The target is a PIN domain-containing protein from the TACK group.

Target sequence: MALLENDTIFAYLNEYDPNHATAERIFQKLEKGDIQVEISSVSLIEMELIYRSEKMEDKLLKHLAAVAALPNVKYIALTPDVAVASVYLRQTLNLTFFDSHYAATALNLDRTIISFDKAYDKVPGLTRIKPDTI

Starting antibody Fv, with heavy and light chains each numbered sequentially: VH: EVQLVQSGAEVKKPGESLKISCKGSGYDFARYWIGWVRQMPGKGLEWMGDILPKLSFAYYSEKFKVQVTISADKSISTAYLQWSSLKASDTAMYYCARQLTRPKLFFAYWGQGTLVTVSS VL: DIVMTQTPLSLSVTPGQPASISCRSSQSLKYSMLPTELHWYLQKPGQSPQLLIYEVSKRFEGVPDRFSGSGSGTDFTLKISRVEAEDVGVYYCMQTRSLLTTFGQGTKVEIK

Co-folded model of the target and the binder:
């Protein structure tokens, strides 16, 4: 069971995203039960921060509730161990703040992540699944 | 095919309670927002509020927040609009409606409407 | 709340002639990352509202191509290139930019 990165969720929510069609196919499979994924609870926090910075706060309640209602998803709570590992990955691999959290979360689970972001390819022990292969 | 079927017309007296229903079929009822829209006789459309049944989470227009309760029973795919004490001014047509898709929150699928008449 | 103002409130049209309905919002409906959430509905006599146009210009499935939408920011237009008898009813614009969904006051279209 792979961790679904927020970049795929945002590609699904924004129809103007160049990756929208790919994300749409993934979410169709998720709804049918053809796949199951994990989502970090930190993904929901990132979503809130992005909506605030883009002045889309008045959409946040309904969009967050819709993501929280997705079928075939296991939500993964942030743990102290994952938080420590995220700082290590950020400092040693120059990952961004949220990328380091997702990488650390996936490493503590099945060590696989679904993402458009090639930055995960440099993380030792982590396998990135390209969304268009799903 | 997405369908919303509402309960039948109601004739009530002021002060009585009422609960009208909207049954959804042809989709995963619990995972889509259902909204309620009021239309007073000869007037336009007014949004009252929405519910996401999976979370039992209702969000209301300020105008209607203390006047009605929006609820859902996932086990029978039914949303409800409820008054504890009807007023003559509640006489209207009430529609339920479902969002187009999960990220598209505007209404695409509508019930047939429930006429509520409140008079002595 | 975002106030939606429609003009005209009533419109009499000869069959086969064009019609145009304006909708203005009290504040911009633009997002940087999301489509503009301005939608058009038709309520035919004795019927429920039906979605015609969503996100300014996108026709809902089954809607004839004589219906088109345009606009940006605060000013939006619904056009019917050739009005037919079945187009009679009340047209509403609606915004979902805000959590507080609001409708315009409606435009009644009649055949003369």
């Amino acid at each position: 069971m792979a961790l679904l990165e927020n970049d795929t969720i945002f590609a699904y929510l924004n129809e103007y995203d160049p990756n929208h069609a790919t994300a749409e196919r993934i979410f169709q499979k998720l709804e049918k039960g053809d796949i199951q994924v994990e989502i970090s609870s930190v993904s929901l926090i990132e979503m809130e921060l992005i909506y605030r910075s883009e002045k889309m706060e008045d959409k946040l309640l309904k969009h967050l509730a819709a993501v929280a209602a997705l079928p075939n998803v296991k939500y993964i709570a942030l743990t102290p161990d994952v938080a420590v590992a995220s700082v290590y990955l950020r400092q040693t691999l120059n990952l961004t703040f949220f990328d380091s959290h997702y990488a650390a979360t996936a490493l503590n689970l099945d060590r696989t992540i679904i993402s458009f972001d090639k930055a995960y390819d440099k993380v030792p022990g982590l396998t990135r699944i390209k969304p268009d292969t799903i | 095919e997405v369908q919303l079927v509402q309960s039948g017309a109601e004739v009530k007296k002021p002060g009585e309670s009422l609960k009208i229903s909207c049954k959804g079929s042809g989709y995963d009822f619990a995972r889509y927002w259902i909204g309620w829209v009021r239309q007073m006789p000869g007037k336009g459309l007014e949004w009252m509020g929405d519910i996401l049944p999976k979370l039992s989470f209702a969000y209301y227009s300020e105008k209607f927040k203390v006047q009605v309760t929006i609820s859902a029973d996932k086990s029978i795919s039914t949303a409800y609009l409820q008054w504890s004490s009807l007023k003559a001014s509640d006489t209207a047509m009430y529609y339920c409606a479902r969002q187009l898709t999960r990220p598209k929150l505007f209404f695409a699928y509508w019930g047939q409407g429930t006429l509520v008449t409140v008079s002595s | 709340d975002i106030v939606m103002t429609q003009t005209p409130l009533s419109l009499s049209v000869t069959p086969g002639q064009p019609a145009s309905i304006s909708c203005r919002s009290s504040q911009s409906l633009k997002y940087s990352m999301l489509p503009t959430e301005l939608h058009w509905y038709l309520q035919k006599p004795g019927q429920s509202p039906q979605l015609l146009i969503y996100e300014v210009s996108k026709r809902f499935e089954g809607v004839p191509d004589r219906f088109s939408g345009s606009g940006s920011g605060t000013d939006f237009t619904l056009k019917i290139s050739r009005v037919e008898a079945e187009d009679v009813g009340v047209y509403y614009c609606m915004q979902t930019r805000s959590l507080l969904t609001t409708f315009g006051q409606g435009t009644k279209v009649e055949i003369k």

All structures and binding changes here are computed predictions, not measurements.

## Mutant 1

How do light Leu34 to Ile and light Thr96 to Tyr change binding?

Prediction: They leave binding about as it is.

Light Ile34 still meets target Met56 but loses His63. Light Tyr96 keeps the backbone hydrogen bond to target Lys59 and adds a hydrogen bond to Lys62. Gains and losses may offset each other, and the starting design remains the running best.

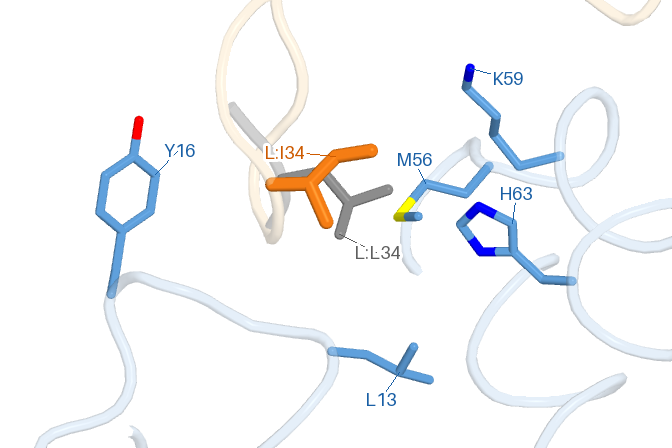
Light Leu34 to Ile, with the old side chain gray, the new one orange, and target residues including Met56 and His63 blue. Here and below, any dashes link polar atoms that lie close in one sampled model; the description keeps to bonds found in a majority of the models.

## Mutant 2

Does heavy Trp33 to Phe make a better, worse or equivalent binder?

Prediction: A better binder.

Both rings rest against target Lys62 and Ala65, so the contacts alone do not explain the gain. The smaller ring may fit this helix more comfortably. This mutant becomes the running best.

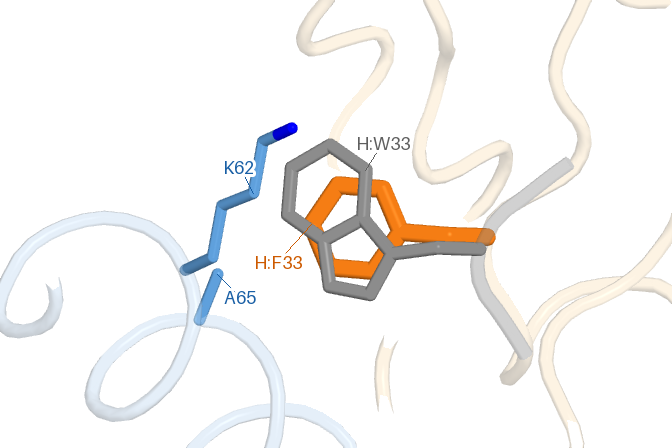
Heavy Trp33 to Phe beside target Lys62 and Ala65.

## Mutant 3

With light Leu34 to Asn and light Glu37 to Tyr, does the binder become less sticky?

Prediction: Yes, far less sticky.

Light Leu34 lies against target Met56 and His63, while light Glu37 forms a salt bridge with target Lys59. The mutant cannot be placed reliably on the target. Losing either the nonpolar contact or the charge pair could be responsible, and neither replacement is kept.

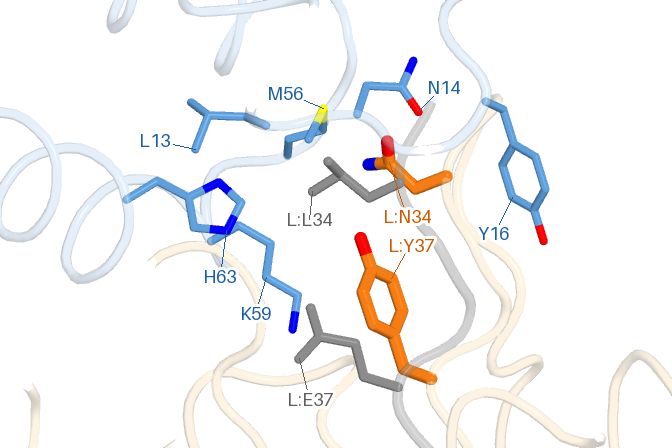
Light Leu34 to Asn and Glu37 to Tyr near target Met56, Lys59 and His63.

## Mutant 4

What do heavy Arg102 to Leu and heavy Leu105 to Asp do to binding?

Prediction: They leave it essentially unchanged.

In CDR-H3, Leu102 gives up arginine's salt bridge to target Glu31 and most of its packing. Heavy Asp105 stays against target Lys62 and gains a salt bridge to Lys59, which may compensate. The running best stands.

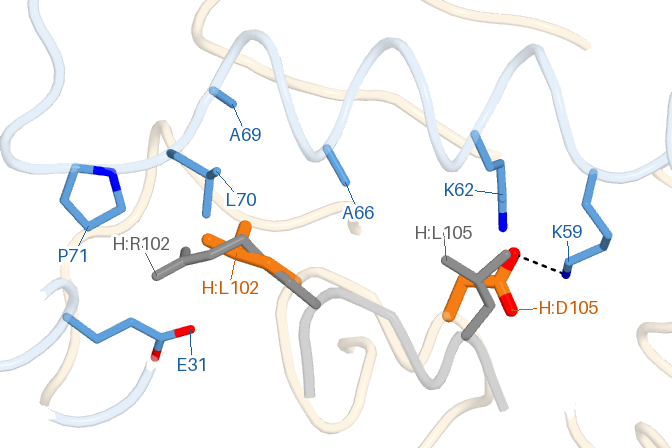
Heavy Arg102 to Leu and Leu105 to Asp with target Glu31, Lys59 and Lys62.

## Mutant 5

Consider heavy Phe33 to Gln with light Lys58 to Asp: better, worse or equivalent?

Prediction: A worse binder.

Heavy Gln33 only grazes target Lys62 and Ala65, where the ring makes close contact. Light Asp58 turns a salt bridge with target Glu15 into a meeting of negative charges. Both plausibly cost something, and neither is carried forward.

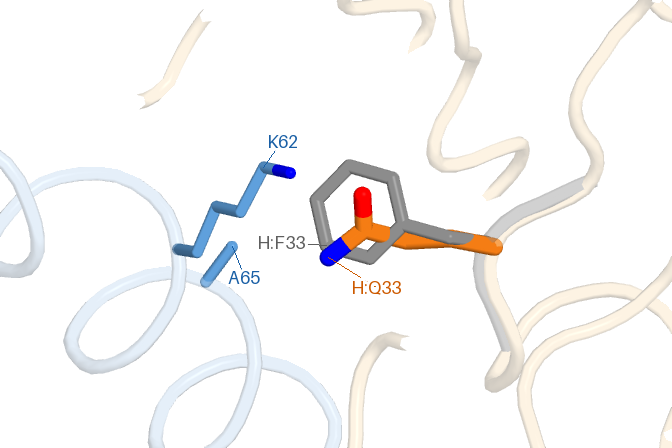
Heavy Phe33 to Gln beside target Lys62 and Ala65.

## Mutant 6

Does light Leu99 to Tyr make the binder less sticky?

Prediction: No, about equally sticky.

Like leucine, this CDR-L3 tyrosine lies against target Leu61 and Lys62. Its backbone also forms hydrogen bonds with target Asp58 and Lys62, without evident benefit. The running best keeps leucine.

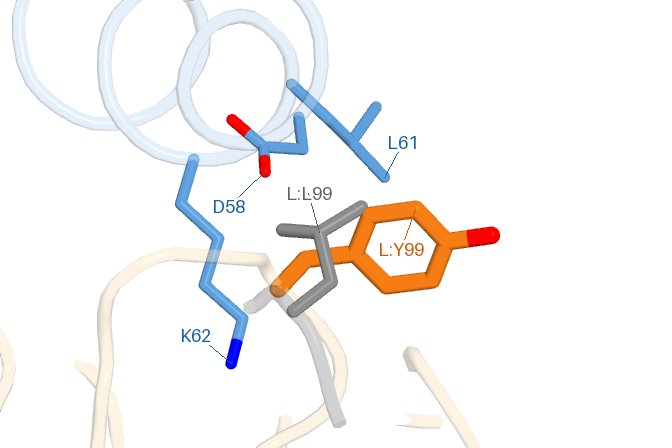
Light Leu99 to Tyr with target Asp58, Leu61 and Lys62.

## Mutant 7

How does binding respond to heavy Phe33 to Asp and light Met33 to Thr?

Prediction: It erodes sharply.

The replacements remove the ring facing target Lys62 and Ala65 and shorten the side chain reaching target Glu54 and Met56. Lost packing is a reasonable guess, but the modelled complex is too uncertain to show new contacts. Both are dropped.

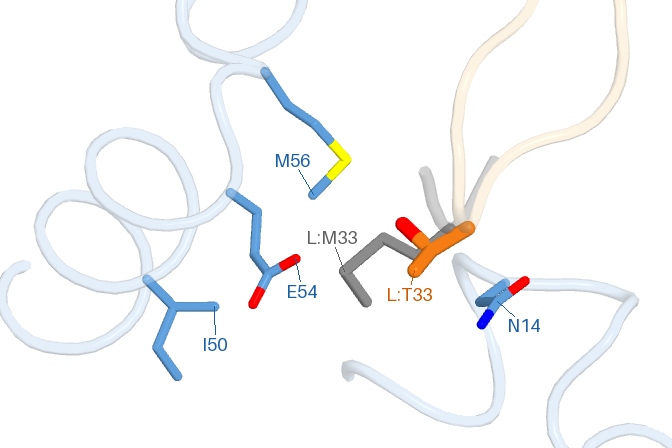
Light Met33 to Thr near target Glu54 and Met56.

## Mutant 8

Is the binder better, worse or equivalent with light Leu34 to Asp?

Prediction: A worse binder.

Leucine nestles against target Met56 and His63, whereas aspartate merely brushes target Leu13, Tyr16 and Met56. Because this replacement comes alone, it suggests that this CDR-L1 site prefers a nonpolar side chain to a short, charged one. Leucine stays.

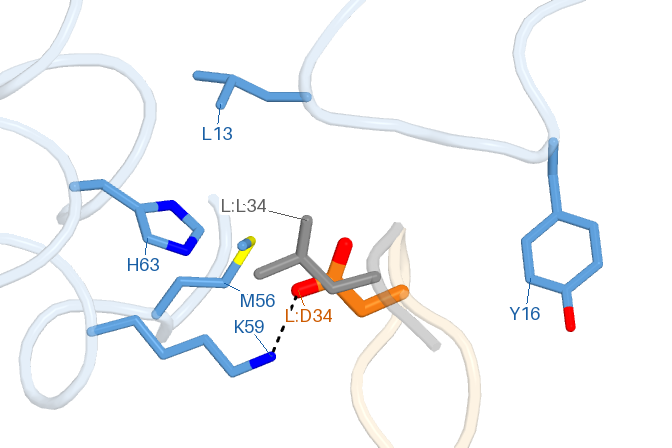
Light Leu34 to Asp among target Leu13, Tyr16, Met56 and His63.

## Mutant 9

With heavy Asp50 to Tyr and heavy Leu55 to Arg, is the binder less sticky?

Prediction: Yes, much less sticky.

In CDR-H2, Asp50 pairs with target Lys62, and heavy Leu55 touches target Ala65. No dependable arrangement emerges for the mutant. The missing salt bridge or the added bulk could be at fault, and their effects cannot be separated. Neither replacement is kept.

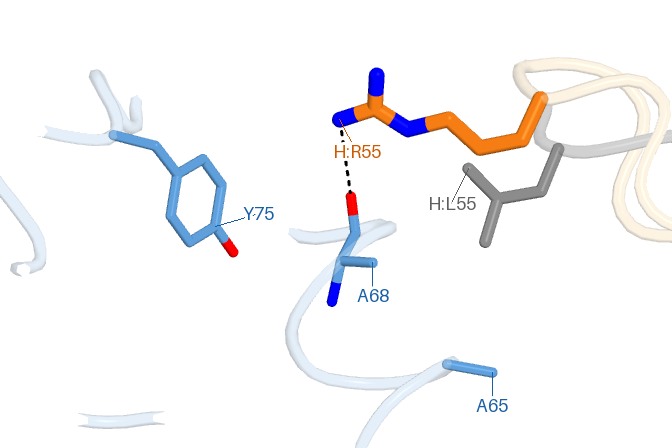
Heavy Leu55 to Arg near target Ala65, Ala68 and Tyr75.

## Mutant 10

How does light Leu34 to Ile, on its own, change binding?

Prediction: It leaves binding much as it is.

Isoleucine holds on to target Met56 and trades His63 for Lys59. Set beside the aspartate result, this suggests that nonpolar character matters more here than exact branching. The running best is unchanged.

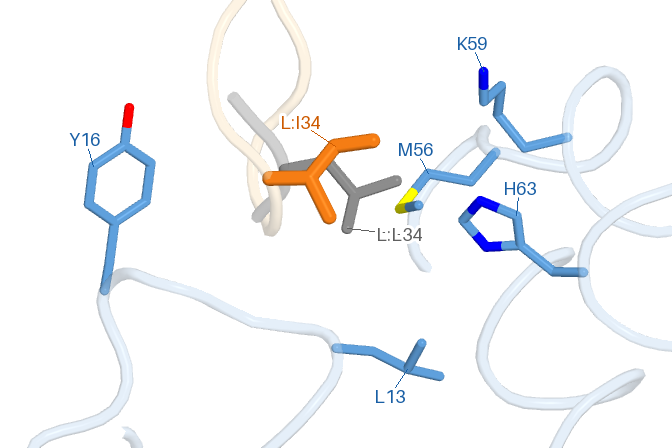
Light Leu34 to Ile with target Met56, Lys59 and His63.

## Mutant 11

Take heavy Arg31 to Trp with light Ser98 to Asn: better, worse or equivalent?

Prediction: A far worse binder.

Heavy Arg31 hydrogen-bonds to the backbone of target Ala69 and Leu70, where a helix ends, and rests against Pro71. Light Ser98 hardly reaches target Asp58. That makes the lost arginine the likelier cause, though the mutant yields no trustworthy structure and neither replacement is tested alone. Both are set aside.

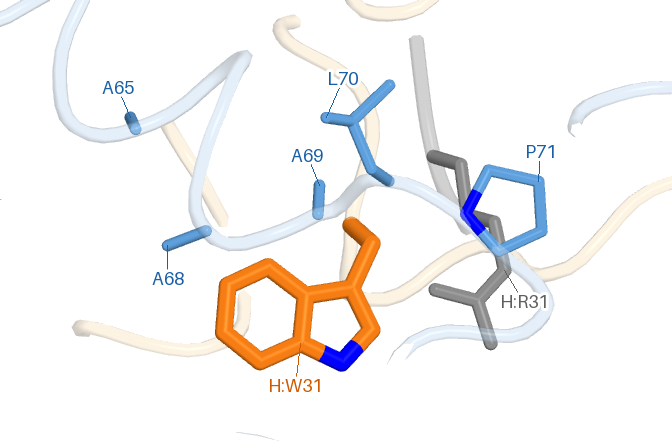
Heavy Arg31 to Trp beside target Ala69, Leu70 and Pro71.

## Mutant 12

Do heavy Leu105 to Asp and light Met33 to Arg leave the binder less sticky?

Prediction: No, it becomes stickier.

Where leucine offers only packing against target Lys62, heavy Asp105 adds salt bridges to that lysine and Lys59. Light Arg33 loses methionine's contact with target Met56, but forms a salt bridge with Glu54 and uses its backbone to hydrogen-bond to Asn14. Better charge matching probably outweighs the contacts lost elsewhere, though neither replacement can claim sole credit. Both enter the running best.

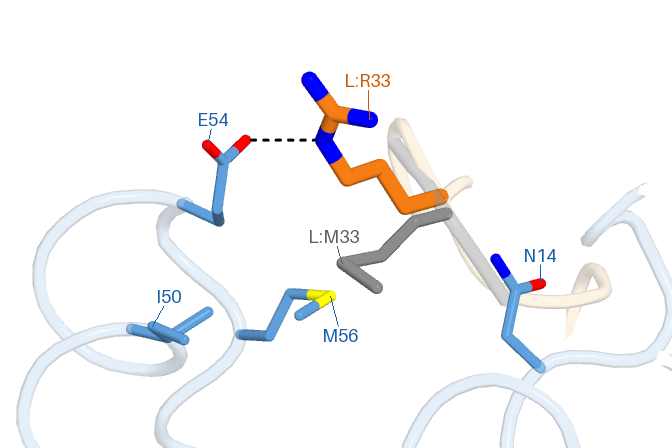
Light Met33 to Arg with target Asn14, Glu54 and Met56.

## Mutant 13

What happens to binding with heavy Phe33 to Gln and heavy Arg102 to Tyr?

Prediction: It erodes severely.

Heavy Gln33 loses nearly all of the ring's contact with target Lys62 and Ala65. Heavy Tyr102 leans on target Leu70 in place of Ala66 and Ala69, and the salt bridge to Glu31 disappears. Heavy Arg31 also loses its hydrogen bonds to the target backbone, suggesting that this whole region loosens. The running best stands.

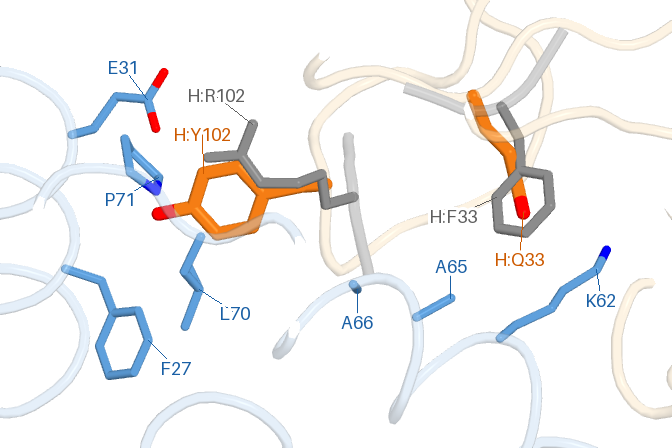
Heavy Arg102 to Tyr and Phe33 to Gln with target Glu31, Lys62, Ala65 and Leu70.

## Mutant 14

Do light Arg33 to Leu and light Arg97 to Gln give a better, worse or equivalent binder?

Prediction: A worse binder.

Light Leu33 touches target Glu54 and Met56 but cannot keep the salt bridge to Glu54. Light Gln97 likewise forfeits the bridge to target Asp58. New hydrogen bonds elsewhere apparently fail to make up the difference, so both arginines stay.

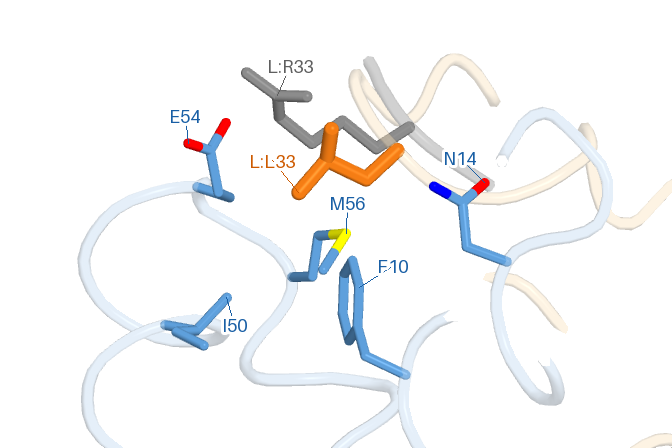
Light Arg33 to Leu near target Asn14, Glu54 and Met56.

## Mutant 15

With heavy Lys54 to Leu and light Glu55 to His, does the binder lose stickiness?

Prediction: No, it becomes stickier.

Heavy Leu54 settles against target Ala69, which lysine only skims. Light Glu55 puts a negative charge near target Glu15, whereas histidine rests against that glutamate and hydrogen-bonds to it. Relieved repulsion and added packing may both help, even as heavy Asp105 loses its bridge to target Lys59. Both replacements join the running best.

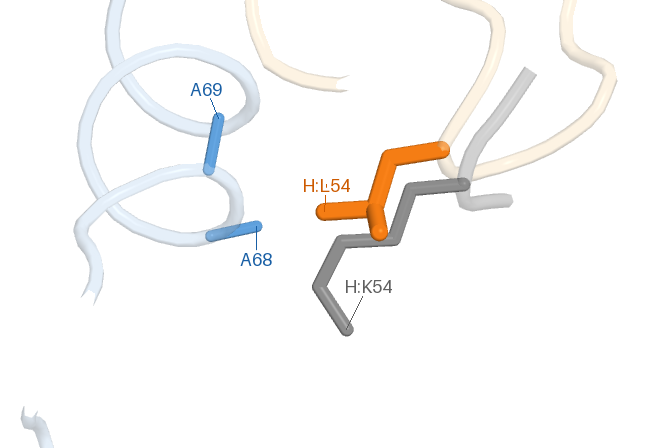
Heavy Lys54 to Leu beside target Ala68 and Ala69.

## Mutant 16

How do heavy Phe33 to Asp and heavy Tyr59 to Arg affect binding?

Prediction: They erode it greatly.

Heavy Asp33 exchanges ring packing for a salt bridge with target Lys62, while heavy Asp105 shifts its bridge from that lysine to target Lys59. Heavy Arg59 brings positive charge near target Lys62 in place of tyrosine's hydrogen bond, and light Leu99 slips off target Leu61 and Lys62. A new charge pair seems poor compensation for these disturbances. Neither replacement is kept.

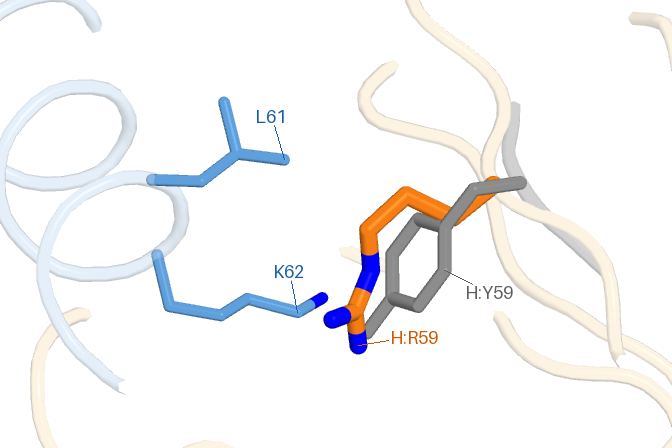
Heavy Tyr59 to Arg beside target Leu61 and Lys62.

## What this target wants

The overall best design is mutant 15, predicted to bind far better than the start. It carries heavy Trp33 to Phe, Lys54 to Leu and Leu105 to Asp, together with light Met33 to Arg and Glu55 to His.

Final sequence: VH: EVQLVQSGAEVKKPGESLKISCKGSGYDFARYFIGWVRQMPGKGLEWMGDILPLLSFAYYSEKFKVQVTISADKSISTAYLQWSSLKASDTAMYYCARQLTRPKDFFAYWGQGTLVTVSS VL: DIVMTQTPLSLSVTPGQPASISCRSSQSLKYSRLPTELHWYLQKPGQSPQLLIYHVSKRFEGVPDRFSGSGSGTDFTLKISRVEAEDVGVYYCMQTRSLLTTFGQGTKVEIK

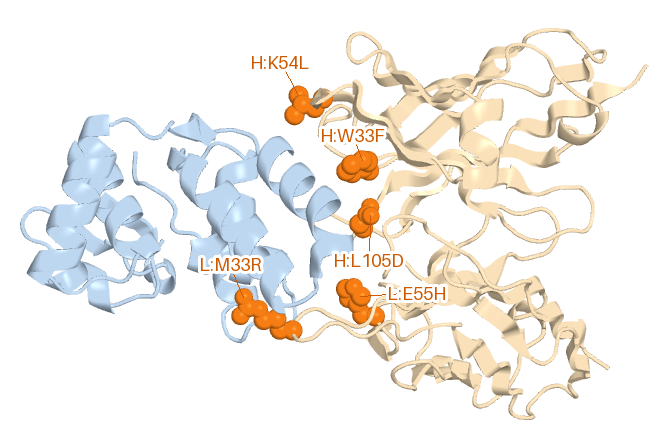
The final complex, with the target pale blue, the binder pale orange, and side chains that differ from the start as orange spheres.

The predictions favor a binder that covers the target helix from Asp58 to Ala69 and matches its charges. Heavy Asp50 and Asp105 pair with target Lys62, light Glu37 with target Lys59, and light Arg97 with target Asp58. Near the helix's end, heavy Arg31 hydrogen-bonds to the target backbone, while heavy Arg102 reaches across to target Glu31.

They also favor well-fitted nonpolar side chains, and here the evidence includes single replacements. Heavy position 33 does better with Phe than Trp, light position 34 accepts Leu or Ile but suffers with Asp, and light position 99 takes Leu or Tyr.

Other preferences rest on paired replacements. Heavy Asp105 is favored together with light Arg33, which lies against target Glu54, although that salt bridge is absent from the final model. Heavy Leu54 against target Ala69 is favored together with light His55, a hydrogen-bonding partner for target Glu15.

The predictions argue against trading the ring at heavy position 33 for Gln or Asp, placing like charges beside target Glu15 or Lys62, and removing salt bridges without compensation. Bulky aromatics at heavy positions 31, 50 and 102 also warrant caution, though each is tested only alongside another replacement.